Engineer: The surface this nanobody covers is mostly loops, on an MBL fold metallo-hydrolase from Bacillales.

The target sequence is: MQEGSSLRIYTFPLGPLQTNCYVVANEETNEAIIIDAGMHPGELLDKANEYEVQAILLTHAHFDHMGGLEQVRKKTGAPVYIHNAEQEWLTNPTLNGSSNWPMIGGPMTTDRAEHEVKDGDLLTFAGFNVQVMETPGHTPGGVSFLIGQELFSGDTLFAHSIGRTDLPGGNYEQLIRSIQEKLLPLPEETRVYPGHGPDTTIGFEKLHNPFIVETLR

The starting nanobody is: DVQLVESGGGLVQPGGSLRLSCAASGFTSRYDTMGWFRQAPGKEREFIGAILQYYGIAYYADSEQGRFTISRDNSKNTLYLQMNSLRPEDTAVYYCAKNRSFWFKLEDPEEWDYWGQGTLVTVSS

The two are predicted to dock like this:
């Protein structure tokens, strides 16, 4: 006897920067979404091929999060979603940073995303309600996706760290406000699936993250 | 001031191994990139590879054939280059370099902010 619907999250650290990209699957319907499409996406695509992929969601458009996007889009046939502020980054290797990486296949570009997201959007894919939260600061169009108690934070919040803000379009004070105003109010048991490194929880980071504790106003 | 001091160079026979060290002092950041270059007599500086501190990974030039390993000890702020199966063609002055930014052309020496004075490695029978 089959149990009720279940959400499964598969994590794939892809490419030379080991960027976490995710397949979020509904095992009951055999549908999924992909969150970020990193370089050399073969392992992600092998898993995604087990499902009907409904959407590809981008947290932001740095090259390590979008460098495999054309391959993933072509293989899955799924539409791409991105924040409006970073549509141009997909087609511009200077903006996405890939122009500085010829040794790994830069410059990199992709076609524009089919759809744009903004703060407060609620999207439905694979039986999931995906809440879009603008969390800029690492990039000006950075977003986080919340599905139930699972937060895909991109390069906003990491285990014991935060996204860097020294790259073009980065802003430290903006990133801190995004974390404090959008992420920290979430329930403490909320799991954080970051763009780099291990997963964590909001509660753990409230207590132990040096950038959160150190940056009180 | 940031200062970089290489050590561990010397004379080694073909097929031998050496481990180079680069001690860094001065300002450090979790965004730092440190790397190794070499310069053979009469040649331009050649990129070997780098540690991308923010990501915790090592990145190597395409010409690297797996004989060299870069590592970093963050507690000692020291970068290492382990060189194995050395060949006479590896004879060069080896330089440690540091940059405060990730977004630059790693193979281009002009993109690096700080340099050590170099340590000579001679591979000769």
């Amino acid at each position: 006897m089959q149990e009720g619907s279940s959400l499964r999250i598969y994590t794939f650290p892809l490419g030379p920067l080991q960027t976490n990209c995710y397949v979020v699957a509904n095992e009951e319907t055999n549908e999924a979404i992909i969150i970020d499409a990193g370089m050399h996406p073969g392992e992600l695509l092998d898993k995604a091929n087990e499902y009907e992929v409904q959407a590809i969601l981008l947290t932001h458009a740095h090259f390590d999060h979008m460098g495999g996007l054309e391959q993933v889009r072509k293989k899955t046939g799924a539409p791409v979603y991105i924040h409006n502020a970073e549509q141009e980054w997909l087609t511009n290797p200077t903006l996405n940073g890939s122009s500085n990486w010829p040794m790994i296949g830069g410059p990199m570009t992709t076609d524009r995303a089919e759809h744009e997201v903004k703060d407060g959007d609620l999207l439905t894919f694979a039986g999931f309600n995906v809440q879009v939260m603008e969390t800029p600061g690492h990039t000006p169009g950075g977003v986080s996706f919340l599905i139930g108690q699972e937060l895909f934070s991109g390069d906003t919040l990491f285990a014991h760290s935060i996204g860097r803000t020294d790259l073009p379009g980065g802003n430290y004070e903006q990133l801190i406000r995004s974390i404090q105003e959008k992420l920290l109010p979430l329930p403490e048991e909320t799991r954080v699936y970051p763009g780099h490194g291990p997963d964590t929880t909001i509660g753990f980071e409230k207590l132990h993250n040096p950038f959160i504790v150190e940056t009180l106003r | 001031d940031v200062q970089l001091v290489e050590s561990g160079g010397g004379l080694v026979q073909p097929g031998g191994s050496l481990r180079l060290s680069c001690a860094a002092s001065g300002f450090t950041s979790r965004y730092d990139t440190m790397g190794w270059f070499r310069q053979a007599p009469g040649k331009e500086r050649e990129f070997i590879g780098a540690i991308l501190q923010y990501y915790g990974i090592a990145y190597y030039a395409d010409s690297e054939q797996g004989r060299f390993t870069i590592s970093r000890d963050n507690s000692k702020n020291t970068l290492y280059l382990q060189m194995n199966s050395l060949r006479p063609e590896d004879t060069a002055v080896y330089y440690c370099a540091k940059n405060r930014s990730f977004w630059f052309k790693l193979e281009d020496p002009e993109e690096w902010d700080y340099w050590g004075q170099g340590t000579l490695v001679t591979v000769s029978s």

How do we judge swaps in the nanobody?

Analyst: Each variant is compared with the incumbent, the best design so far. Every structure and outcome here is computed, and nothing is measured. Numbering runs sequentially along each chain, not by an antibody scheme.

Engineer: What is the expected affinity change for I to V at position 57?

Analyst: An increase, so this variant becomes the incumbent. In CDR2, isoleucine rests against the target's L17, while valine touches both L17 and Q18. Being one carbon smaller, it may settle more easily against that loop.

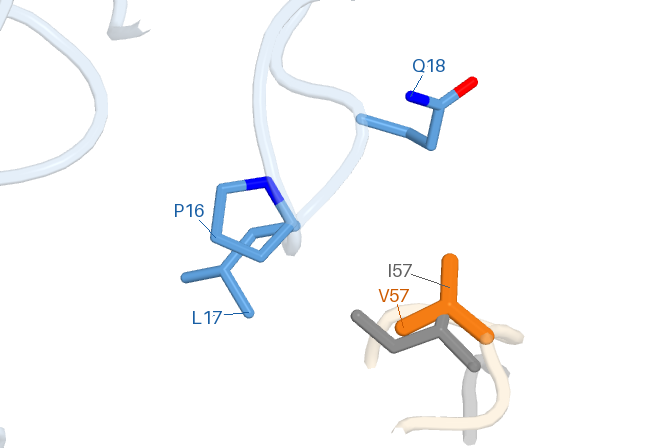
I to V at position 57 near the target's P16, L17 and Q18, with the old side chain gray, the new one orange and target residues blue. In every panel, a dashed line is a polar contact in that particular model; only those that persist from model to model count as bonds in the text.

Engineer: Should R to I at position 30, with K to H at position 105, go into affinity maturation?

Analyst: No; the pair is predicted to undermine binding. In CDR1, arginine hydrogen-bonds to the target's S161 and the backbone of I162 and G163. Isoleucine keeps only the contact with the target's F211. In CDR3, histidine meets the target's P102, and the binder's W103 gains a backbone hydrogen bond to the target's N100. The lost bonds may outweigh these gains, though neither swap is assessed alone.

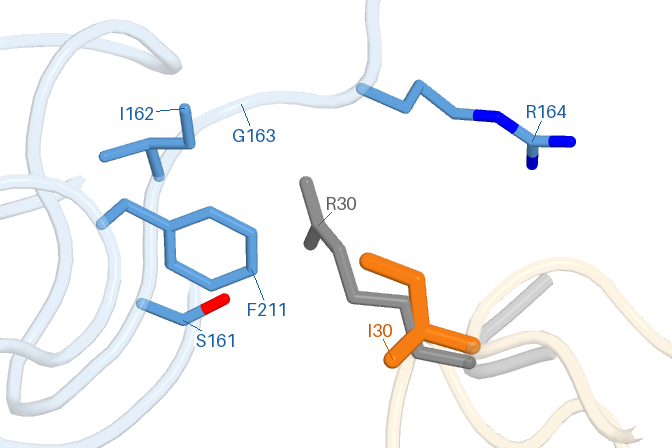
R to I at position 30, with the target's S161, I162, G163 and F211.

Engineer: What's the likely effect of Y to D at position 55?

Analyst: Likely a large loss in binding. This CDR2 tyrosine lies against the target's L17 and H196. The variant has no reliable modelled placement, but a short, charged aspartate is presumably a poor substitute for the ring's broad surface.

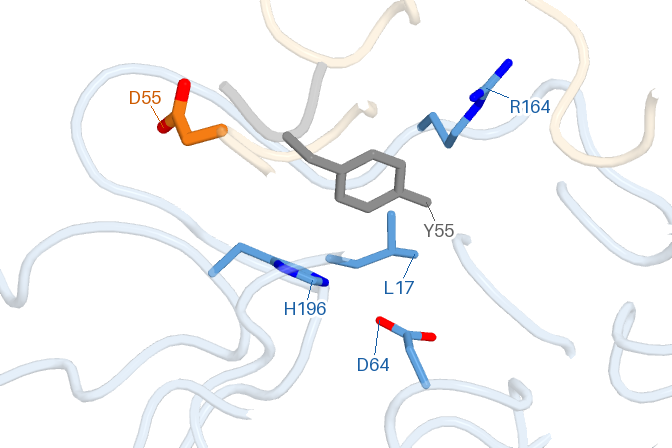
Y to D at position 55, with the target's L17, D64, R164 and H196.

Engineer: Is the variant with V to L at position 57 predicted to be the better binder?

Analyst: No, predicted worse. Valine fits against the target's L17 and Q18. Leucine branches farther from the backbone and may fit awkwardly, but its placement is too uncertain to show that.

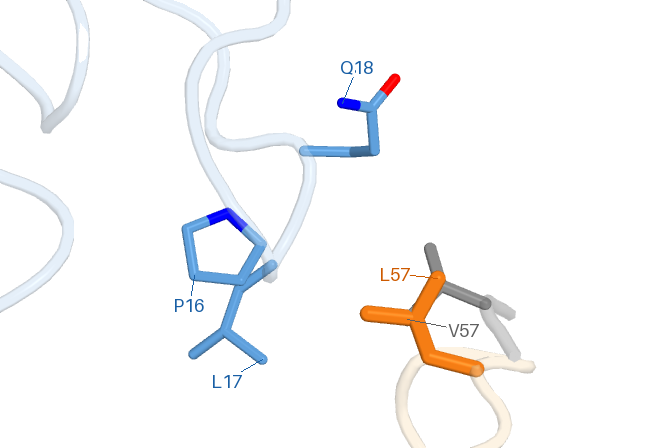
V to L at position 57, with the target's P16, L17 and Q18.

Engineer: Is V to M at position 57 likely to harm binding?

Analyst: Yes, likely very harmful. Again there is no trustworthy structure to compare with valine's. My inference is that the space beside the target's L17 and Q18 accommodates a long side chain poorly.

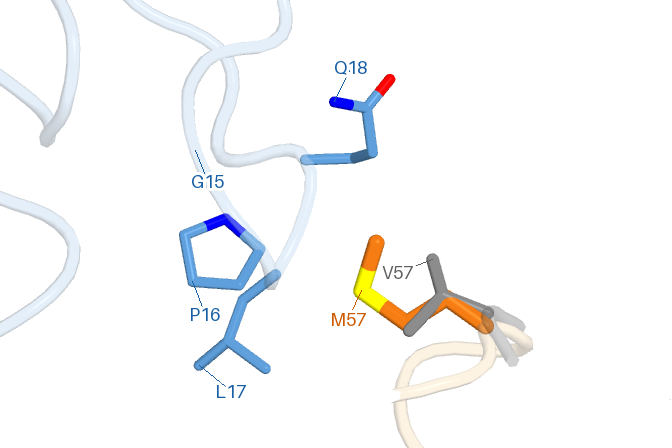
V to M at position 57, beside the target's G15 through Q18.

Engineer: If a variant with F to D at position 102 were built, would it beat the incumbent at binding?

Analyst: Most likely, yes, and it becomes the incumbent. This CDR3 position trades phenylalanine's contact with the target's W101 for a salt bridge to the target's R164. The charge pairing appears to be worth more, even though the binder's Y59 loses touch with the target's I104.

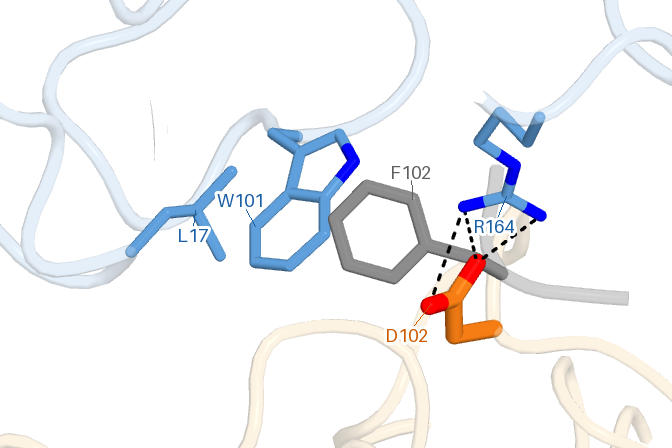
F to D at position 102, with the target's L17, W101 and R164.

Engineer: What affinity change is expected for Y to H at position 31?

Analyst: None to speak of, so tyrosine stays. Either ring at this CDR1 position lies against the target's R164 and D166, which suggests histidine can do the same job.

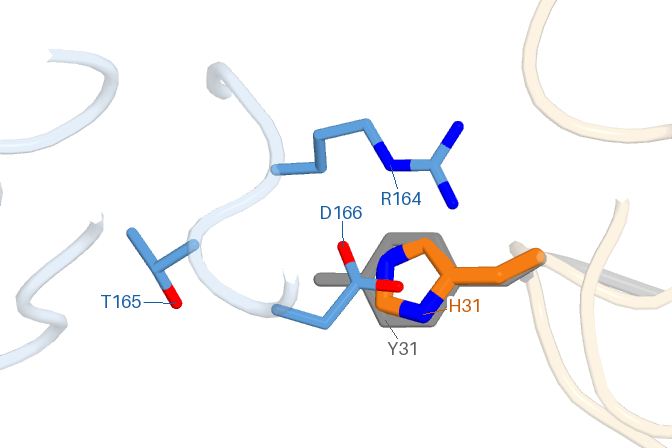
Y to H at position 31, with the target's R164, T165 and D166.

Engineer: Should V to S at position 57 be carried forward?

Analyst: No; it is predicted to weaken binding. Valine's packing against the target's L17 and Q18 gives way to glancing contact with P16 and Q18. Elsewhere, the binder gains contacts with the target's M103, I104 and P168, but its W103 leaves the target's F63. Serine is small but polar, so this position seems to need hydrophobic character as well as compactness.

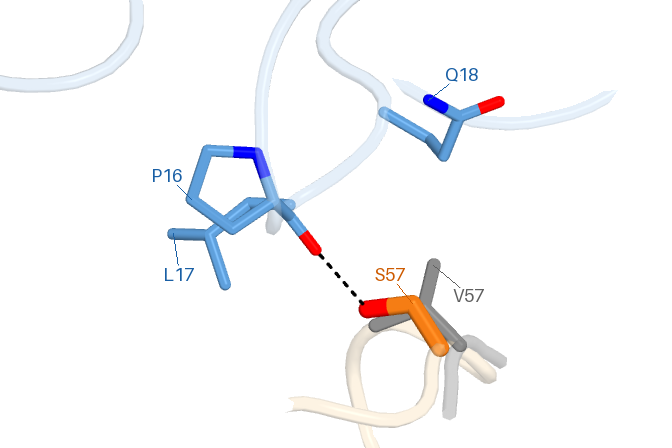
V to S at position 57, with the target's P16, L17 and Q18.

Engineer: What is D to R at position 102 likely to do?

Analyst: A large loss in binding is predicted. The salt bridge disappears, and the new arginine only grazes the target's R164, probably because like charges repel. The binder also loses contacts with the target's P16 and G97. A new hydrogen bond to the target's D166 and a contact with its N100 apparently cannot compensate.

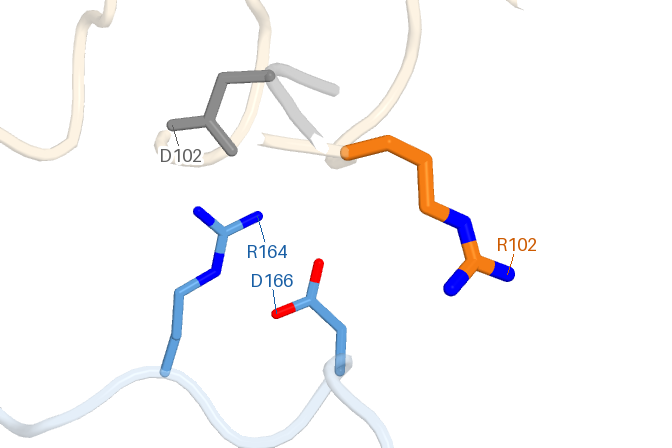
D to R at position 102, with the target's R164 and D166.

Engineer: Is E to G at position 107 predicted to give a better binder?

Analyst: No, predicted comparable, so the incumbent stands. This CDR3 glutamate leans on the target's M103, which glycine hardly reaches. The binder's F47 and Y59 pick up the target's M103 and I104 respectively, perhaps offsetting the loss.

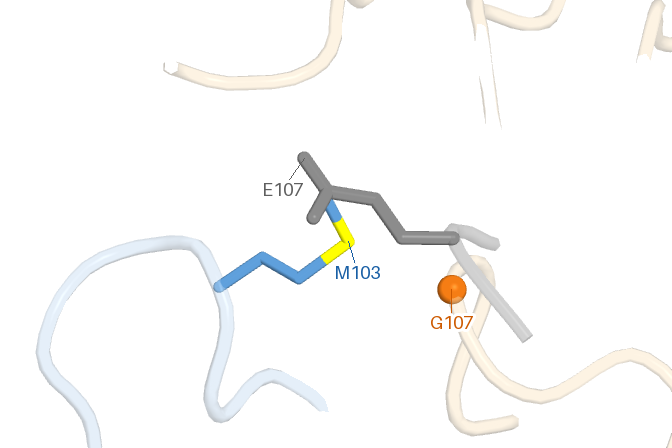
E to G at position 107, with the target's M103.

Engineer: Is K to D at position 105 likely to be harmful to binding?

Analyst: No, likely beneficial, and the swap is kept. Both residues touch the target's P102, but with aspartate a backbone-to-backbone hydrogen bond forms with the target's N100. The binder's Y59 also regains the target's I104. Since the new bond uses the main chain, the side chain may help indirectly, by changing how CDR3 sits.

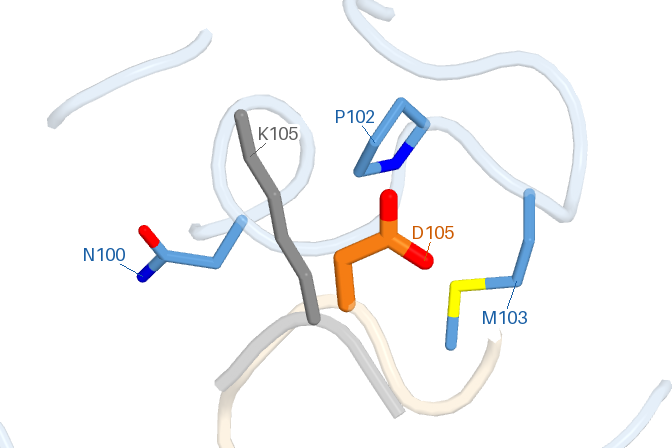
K to D at position 105, with the target's N100, P102 and M103.

Engineer: Would a variant with T to A at position 33 and F to M at position 104 outbind the incumbent?

Analyst: Most likely, yes, and both swaps carry forward. Position 33, in CDR1, has no consistent target contact with either residue. In CDR3, phenylalanine brushes the target's N100 and M103, and methionine adds only a light touch on W101. These contacts don't explain the predicted gain, and neither swap can take the credit alone.

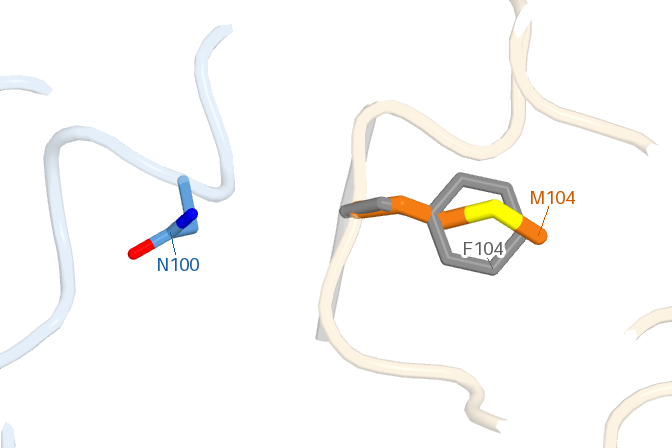
F to M at position 104, with the target's N100.

Engineer: What is the expected affinity change for Y to R at position 31 plus M to W at position 104?

Analyst: A large decrease. Arginine keeps tyrosine's contact with the target's R164 but loses D166, while tryptophan settles against the target's N100, which methionine only skims. The binder's R30 loses its hydrogen bonds to the target's S161 and I162, and the binder's L52 leaves the target's W101. Charge repulsion, added bulk or both could be responsible.

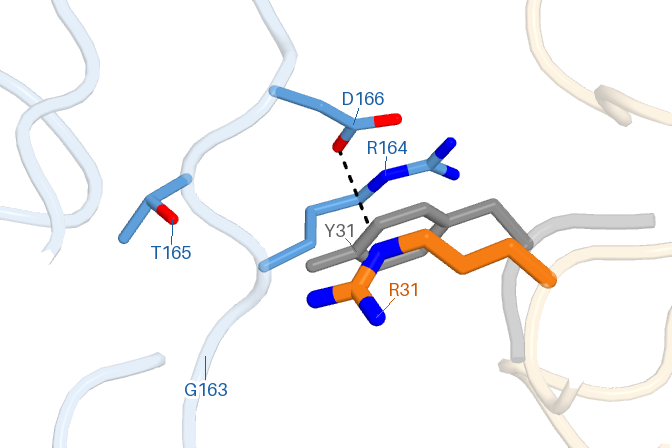
Y to R at position 31, beside the target's G163 through D166.

Engineer: Should D to N at position 105 go into affinity maturation?

Analyst: Optional; predicted binding seems unaffected, and aspartate stays. Asparagine preserves the backbone bond to the target's N100 and the contact with P102, so a negative charge appears unnecessary here.

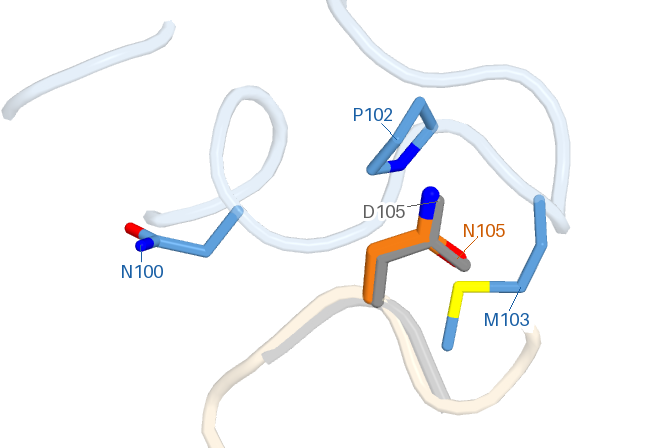
D to N at position 105, with the target's N100, P102 and M103.

Engineer: What's the likely effect of E to M at position 107?

Analyst: Likely no real change in binding, so glutamate remains. Both side chains rest on the target's M103. The binder's Y59 gains a hydrogen bond to that residue's backbone but loses the target's I104, possibly an even trade.

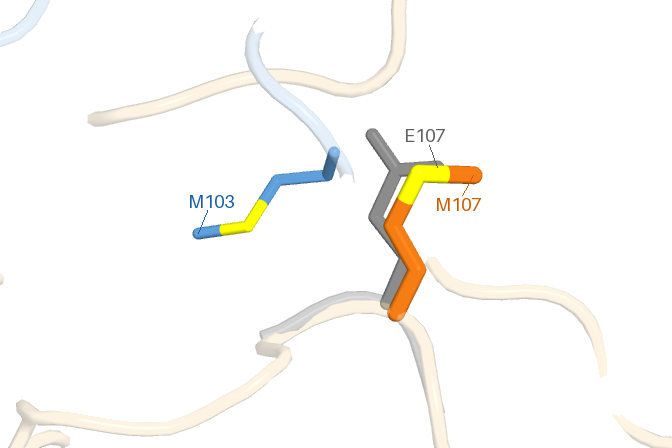
E to M at position 107, with the target's M103.

Engineer: Which design comes out best overall?

Analyst: The one combining T to A at position 33, I to V at position 57, F to D at position 102, F to M at position 104 and K to D at position 105. It is predicted to bind far better than the start, with a confidently modelled interface.

Its sequence is: DVQLVESGGGLVQPGGSLRLSCAASGFTSRYDAMGWFRQAPGKEREFIGAILQYYGVAYYADSEQGRFTISRDNSKNTLYLQMNSLRPEDTAVYYCAKNRSDWMDLEDPEEWDYWGQGTLVTVSS

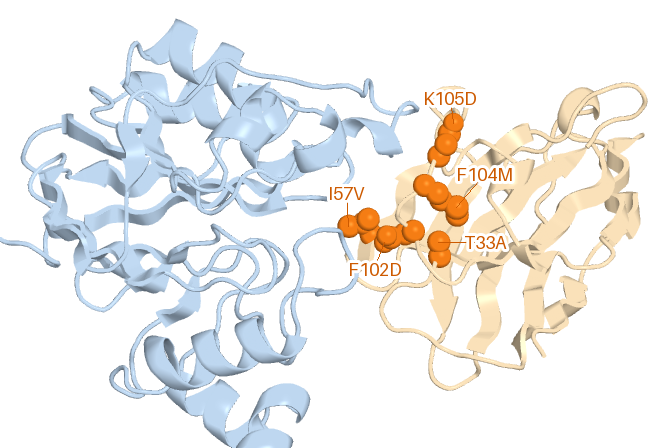
The whole final complex, with the target pale blue, the binder pale orange and side chains that differ from the start as orange spheres.

Engineer: So what does this target want from a binder?

Analyst: The predictions favor surrounding the target's R164, with aspartate at binder position 102 for a salt bridge and rings at 31, 54 and 55. Histidine serves as well as tyrosine at 31. They also favor compact, hydrophobic valine at 57 and aspartate or asparagine at 105. Arginine at 30 supplies hydrogen bonds and looks worth keeping, though its evidence comes from a paired swap, as does that for alanine at 33 and methionine at 104.

The binder's L52, Y59, W103 and L106 cover largely hydrophobic surface, including the target's P16, F63, W101 and M103. Like the binder's Y54, they are never varied, so their value is inferred from contacts alone. Position 107 appears tolerant.

The predictions argue against arginine at 102, aspartate at 55, and longer or polar side chains at 57. They also disfavor isoleucine at 30 paired with histidine at 105, and arginine at 31 paired with tryptophan at 104.